# Designing an antibody Fv against a Streptomyces isomerase

The binder covers a mostly helical surface of this Streptomyces isomerase, where charged side chains lie beside small nonpolar residues and loops border the helices. Every structure and binding outcome here is a computational prediction, and none comes from an assay.

Target sequence: MPLITVDHSAGLDERLDHDGLAGAVHQACVDKVAARIPACKTTFRSAGENVVGDGAEPVQVLHVEIALLAGRTEEAKAALAETVLGLLPAHIQDPAGVHLSVEVRDLDPAYRSAIA

Starting Fv: VH: EVQLQESGPSLVKPSQTLSLTCSVTGDSITSGDWSWIRKFPGNKLEYMGYINFSGSTNYHPSLKSRISITRDTSKNQHYLQLSSVTTEDTATYYCANEFLDYWGEGTLVTVSA VL: DIVLTQSPATLSVTPGDSVSLSCRASQSVGYYLHWYQQKSHESPRLLIKYALMLESGIPSRFSGSGSGTDFTLSINSVETEDFGMYFCQQDQSNPLTFGGGTKLEIK

Binder residues are marked VH or VL and numbered sequentially along each chain, not by an antibody scheme. Each variant is made from, and compared with, the best design so far, called the parent sequence.

## Variant 1

Is VH D27M + VL Y31D + VL L52F predicted to bind less or more avidly than the parent sequence?

Result: Far less avidly.

In the parent sequence, VH D27 lies against the like-charged target E75, VL Y31 rests on target P89, A90 and P95, and VL L52 also meets P95. The variant has no reliable placement on the target. Putting a charge against that nonpolar patch may hurt, but the three mutations cannot be judged separately.

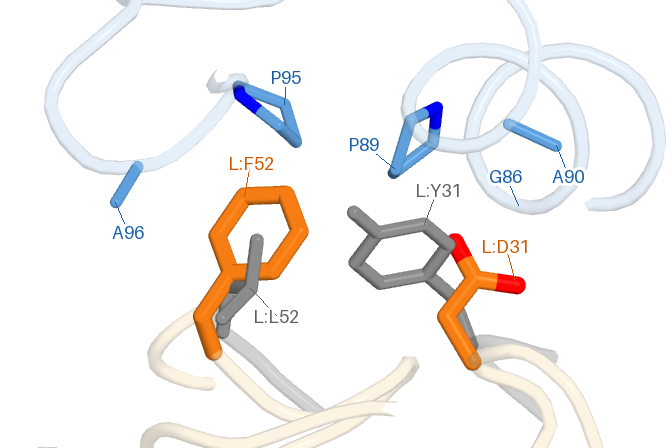
VL Y31D and VL L52F are overlaid on the parent pose near target P89, A90 and P95, with old side chains gray, new ones orange and target residues blue. Each close-up shows one of several predicted models, with close polar atoms joined by dashes; only those that persist from model to model count as bonds in the text.

## Variant 2

Is VH D27E + VL Y31W + VL L52H expected to increase affinity?

Result: No; a large decrease is expected.

Glutamate keeps the negative charge that faces target E75. Tryptophan adds bulk where VL Y31 meets the target prolines, and histidine brings polarity to the contact with target P95. Any of these could contribute, and the model settles on no clear binding arrangement.

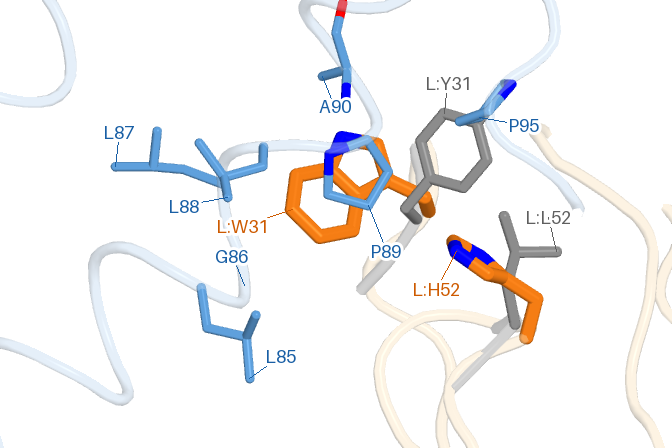
VL Y31W and VL L52H are overlaid on the parent pose near target P89, A90 and P95.

## Variant 3

In the model, would VH S54R bind more weakly than the parent sequence, or more strongly?

Result: Much more weakly, most likely.

VH S54, in CDR-H2, has no lasting contact with the target, yet with arginine there the whole complex becomes uncertain. The contacts do not explain this loss.

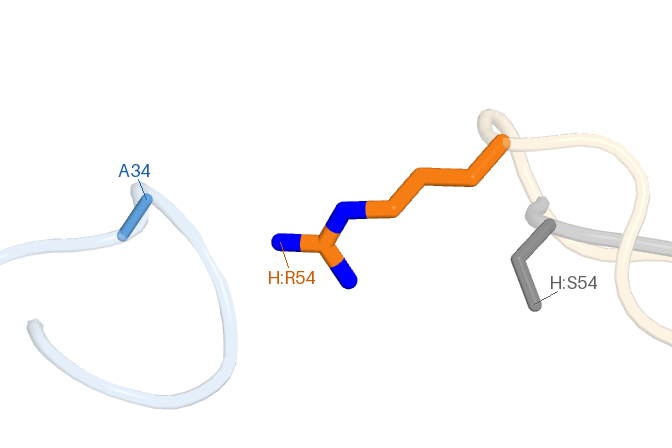
VH S54R is shown with target A34.

## Variant 4

Does VH S31G + VL Y31R give the target a stronger predicted partner?

Result: No, a much weaker one.

Glycine removes the VH S31 side chain from beside target E75. Arginine replaces the VL Y31 ring with a flexible, charged group, plausibly a poor match for target P89, A90 and P95. No dependable structure emerges, and either mutation could be responsible.

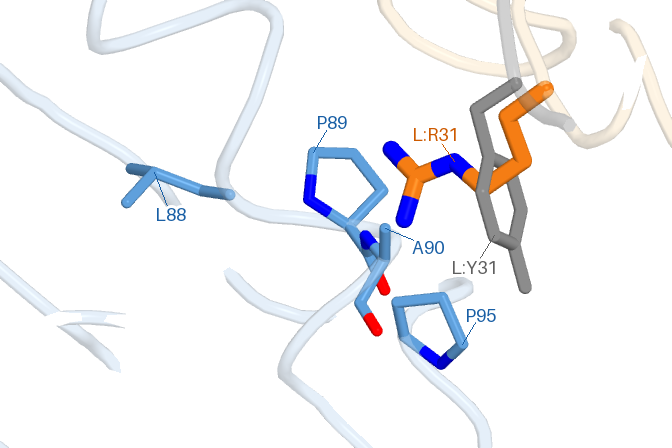
VL Y31R is overlaid on the parent pose near target P89, A90 and P95.

## Variant 5

Up, down or flat: predicted binding after VL L52F?

Result: Down, sharply.

VL L52, in CDR-L2, sits against target P95, and phenylalanine leaves the complex without a clear placement. Both side chains are hydrophobic, so size or shape is the likelier problem. This mutation alone could account for the loss in variant 1.

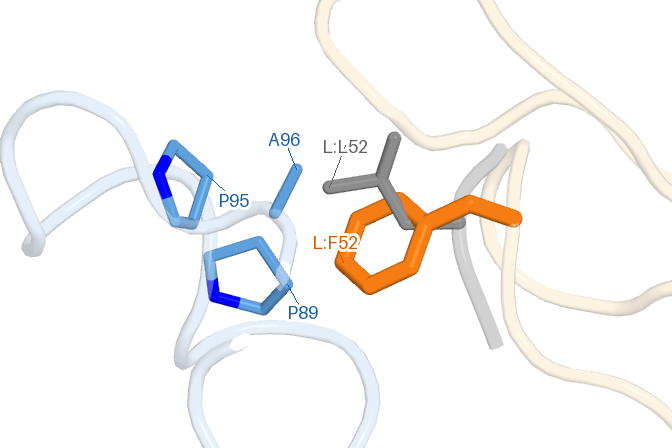
VL L52F is shown with target P89, P95 and A96.

## Variant 6

Is VH D27G predicted to bind less or more avidly than the parent sequence?

Result: More avidly.

Aspartate holds a negative charge close to target E75, whereas glycine only grazes that residue. Relief of repulsion probably helps, as may glycine's backbone freedom in CDR-H1. This variant becomes the parent sequence.

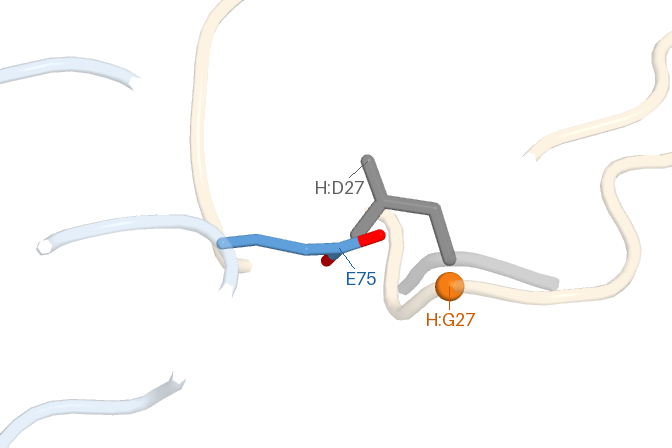
VH D27G is shown with target E75.

## Variant 7

Is VH G26S + VH F53M + VL Y50L expected to increase affinity?

Result: No; a steep drop is expected.

VH G26 and VH F53 only brush target E75 and D31, respectively, while VL Y50 lies against target G86. A glycine leaves room on a helix for a flat ring, which leucine may fill poorly. The variant cannot be placed reliably, and the cause could be any of its mutations.

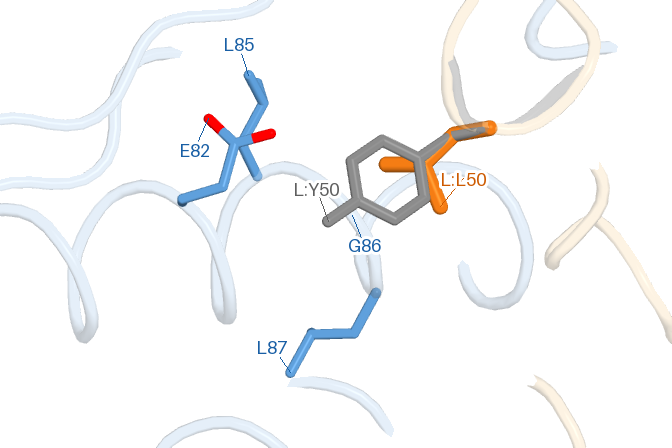
VL Y50L is overlaid on the parent pose near target E82, L85 and G86.

## Variant 8

In the model, would VH G27V + VL Y50A bind more weakly or more strongly?

Result: Far more weakly, most likely.

Valine puts a branched side chain near target E75 and restricts the backbone, while alanine removes the ring covering target G86. No convincing complex results. Losing VL Y50 is a suspect shared with variant 7, though neither variant isolates it.

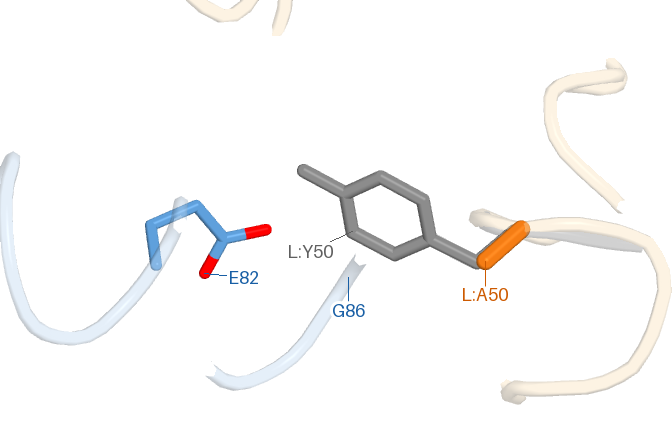
VL Y50A is overlaid on the parent pose near target E82 and G86.

## Variant 9

Does VH G27K + VH F99Y give the target a stronger predicted partner?

Result: No, a far weaker one.

Lysine might seem to complement target E75, but the variant has no trustworthy binding arrangement. VH F99, in CDR-H3, presses against target A79 and E82, where an added hydroxyl may be hard to accommodate. The two effects cannot be separated.

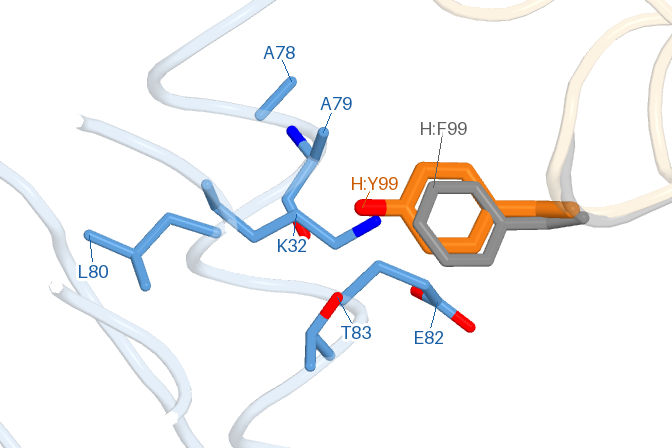
VH F99Y is overlaid on the parent pose near target K32, A79 and E82.

## Variant 10

Up, down or flat: predicted binding after VL Y31M?

Result: Down, by a wide margin.

Replacing the tyrosine that covers target P89, A90 and P95 is enough to leave the complex unresolved. Aromatic rings stack well against proline, so flexible methionine may lack the right shape despite being nonpolar.

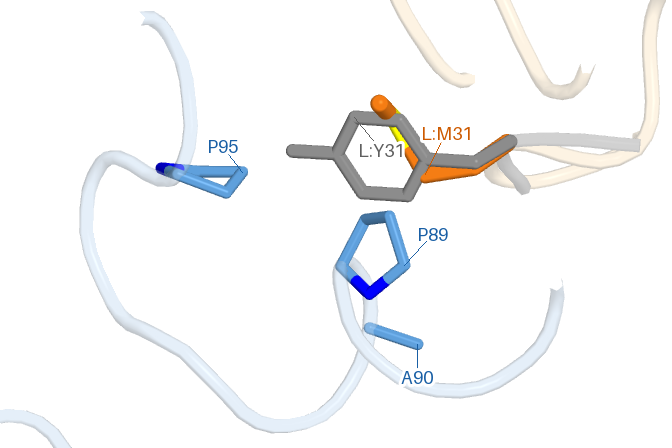
VL Y31M is overlaid on the parent pose near target P89, A90 and P95.

## Variant 11

Is VL K49N + VL M53D predicted to bind less or more avidly than the parent sequence?

Result: Much less avidly.

The framework residue VL K49 forms a salt bridge with target E82, which neutral asparagine cannot keep. VL M53 nestles against target L85 and P89, an unwelcoming setting for aspartate. Either change could explain why the model finds no firm placement.

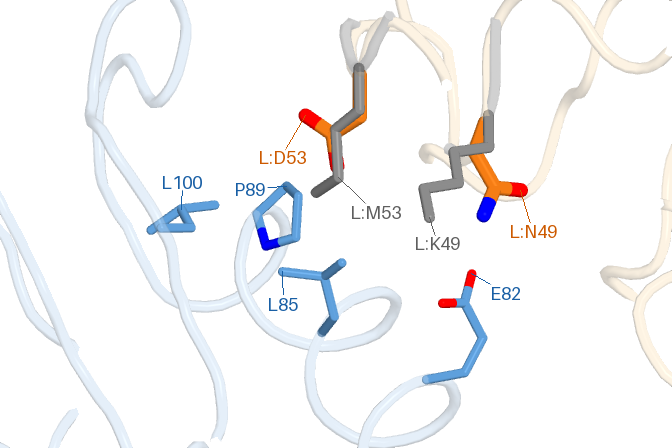
VL K49N and VL M53D are overlaid on the parent pose near target E82, L85 and P89.

## Variant 12

Is VH S28N + VL Y31F + VL K49N expected to increase affinity?

Result: No; a large decrease is expected.

VH S28 makes a backbone hydrogen bond to target E75, which asparagine could in principle retain. Phenylalanine keeps the VL Y31 ring but drops its hydroxyl. The complex is uncertain, and the forfeited salt bridge to target E82 is a plausible but unproven cause.

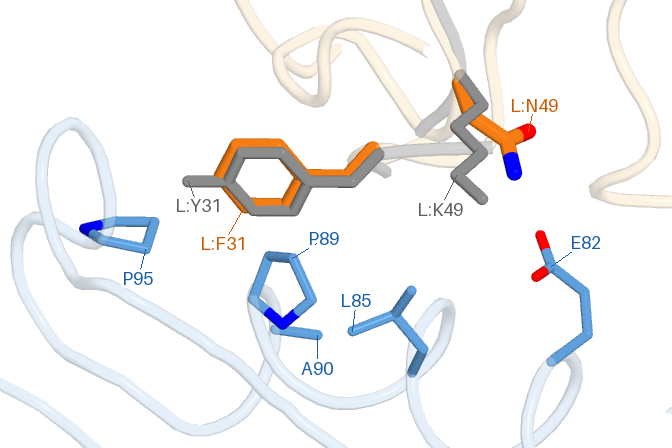
VL Y31F and VL K49N are overlaid on the parent pose near target E82, P89, A90 and P95.

## Variant 13

In the model, would VH S31R + VL Y50I bind more weakly or more strongly?

Result: Much more weakly, most likely.

VH S31 hydrogen-bonds to target T73 and fits against E75, a spot that arginine may crowd despite its complementary charge. Isoleucine removes the ring over target G86. No reliable complex remains, and neither mutation is tested alone.

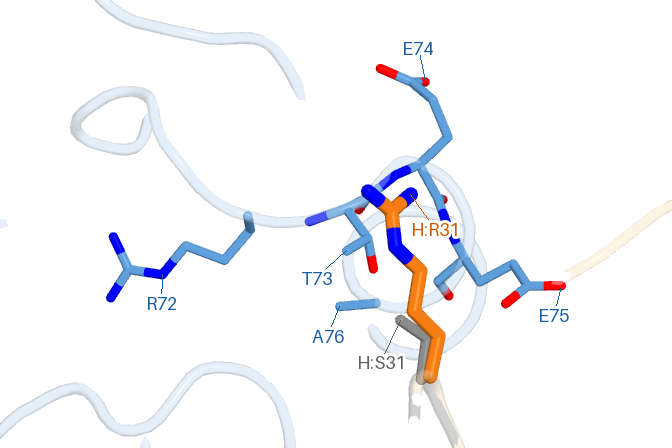
VH S31R is overlaid on the parent pose near target T73, E74 and E75.

## Variant 14

Does VL Y32Q + VL N94Q give the target a stronger predicted partner?

Result: Yes, a stronger one.

VL Y32 lightly touches target G86 and L87, and glutamine keeps only the slight contact with G86. VL position 94, in CDR-L3, makes no lasting contact before or after. The contacts do not explain the gain. Both mutations pass into the parent sequence.

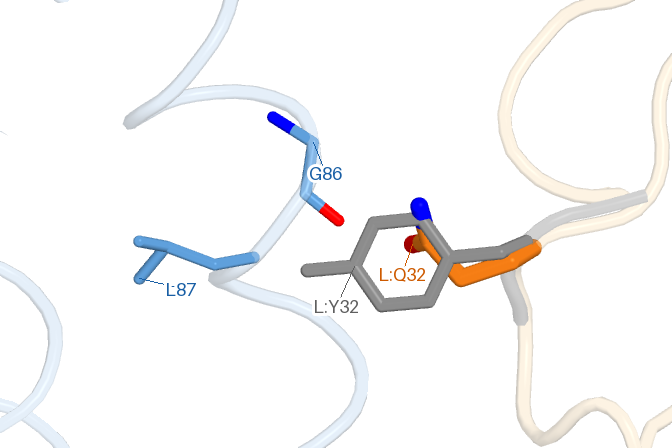
VL Y32Q is shown with target G86 and L87.

## Variant 15

Up, down or flat: predicted binding after VH G32V + VH S54R + VH D101T?

Result: Up.

None of the old residues has a steady target contact. VH V32 now leans on target E75, VH R54 skims target V30, D31 and A34, and VH T101 stays clear. Nearby, VH S28 regains its backbone hydrogen bond to E75, and VH S31 settles against target T73.

A closer CDR-H1 fit may explain the gain, but no single mutation can take the credit. VH S54R does badly alone in variant 3, so its effect may depend on the surrounding sequence. All three mutations are kept.

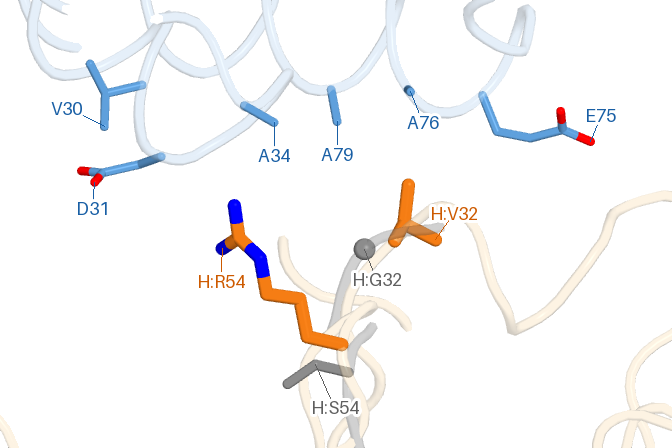
VH G32V and VH S54R are shown with target V30, D31, A34 and E75.

## The best design

Variant 15 is the best overall, with a confidently modelled interface and far better predicted binding than the starting Fv. It carries VH D27G + G32V + S54R + D101T and VL Y32Q + N94Q.

Final Fv: VH: EVQLQESGPSLVKPSQTLSLTCSVTGGSITSVDWSWIRKFPGNKLEYMGYINFRGSTNYHPSLKSRISITRDTSKNQHYLQLSSVTTEDTATYYCANEFLTYWGEGTLVTVSA VL: DIVLTQSPATLSVTPGDSVSLSCRASQSVGYQLHWYQQKSHESPRLLIKYALMLESGIPSRFSGSGSGTDFTLSINSVETEDFGMYFCQQDQSQPLTFGGGTKLEIK

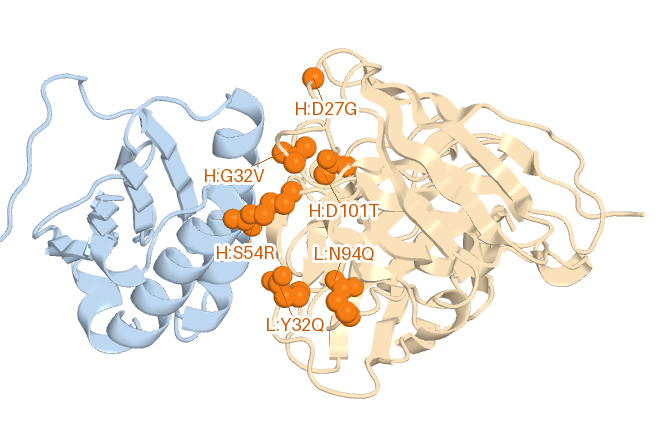
The final complex is shown with the target pale blue, the binder pale orange and side chains that differ from the start as orange spheres.

## What this target wants

On the target's nonpolar patch, the predictions favor tyrosine at VL 31 over P89, A90 and P95, and leucine at VL 52 against P95 and A96. Methionine at the first position and phenylalanine at the second are each costly alone.

Along the adjoining helix, they favor keeping VL M53 against target L85 and P89, VL Y50 over G86 with a hydrogen bond to E82, and the VH F99 ring on A79 and E82. Salt bridges join VL K49 to target E82 and VH E98 to target K32. This evidence is less direct, since E98 is never mutated and the others change only in combinations.

Around target T73 and E75, the predictions favor small, neutral CDR-H1 residues: glycine at VH 27, hydrogen-bonding serines at VH 28 and 31, and valine at VH 32. They argue against an acidic side chain beside E75 and against disturbing the established nonpolar contacts and salt bridges. The gains come from removing a like charge and from changing positions that start with little or no target contact.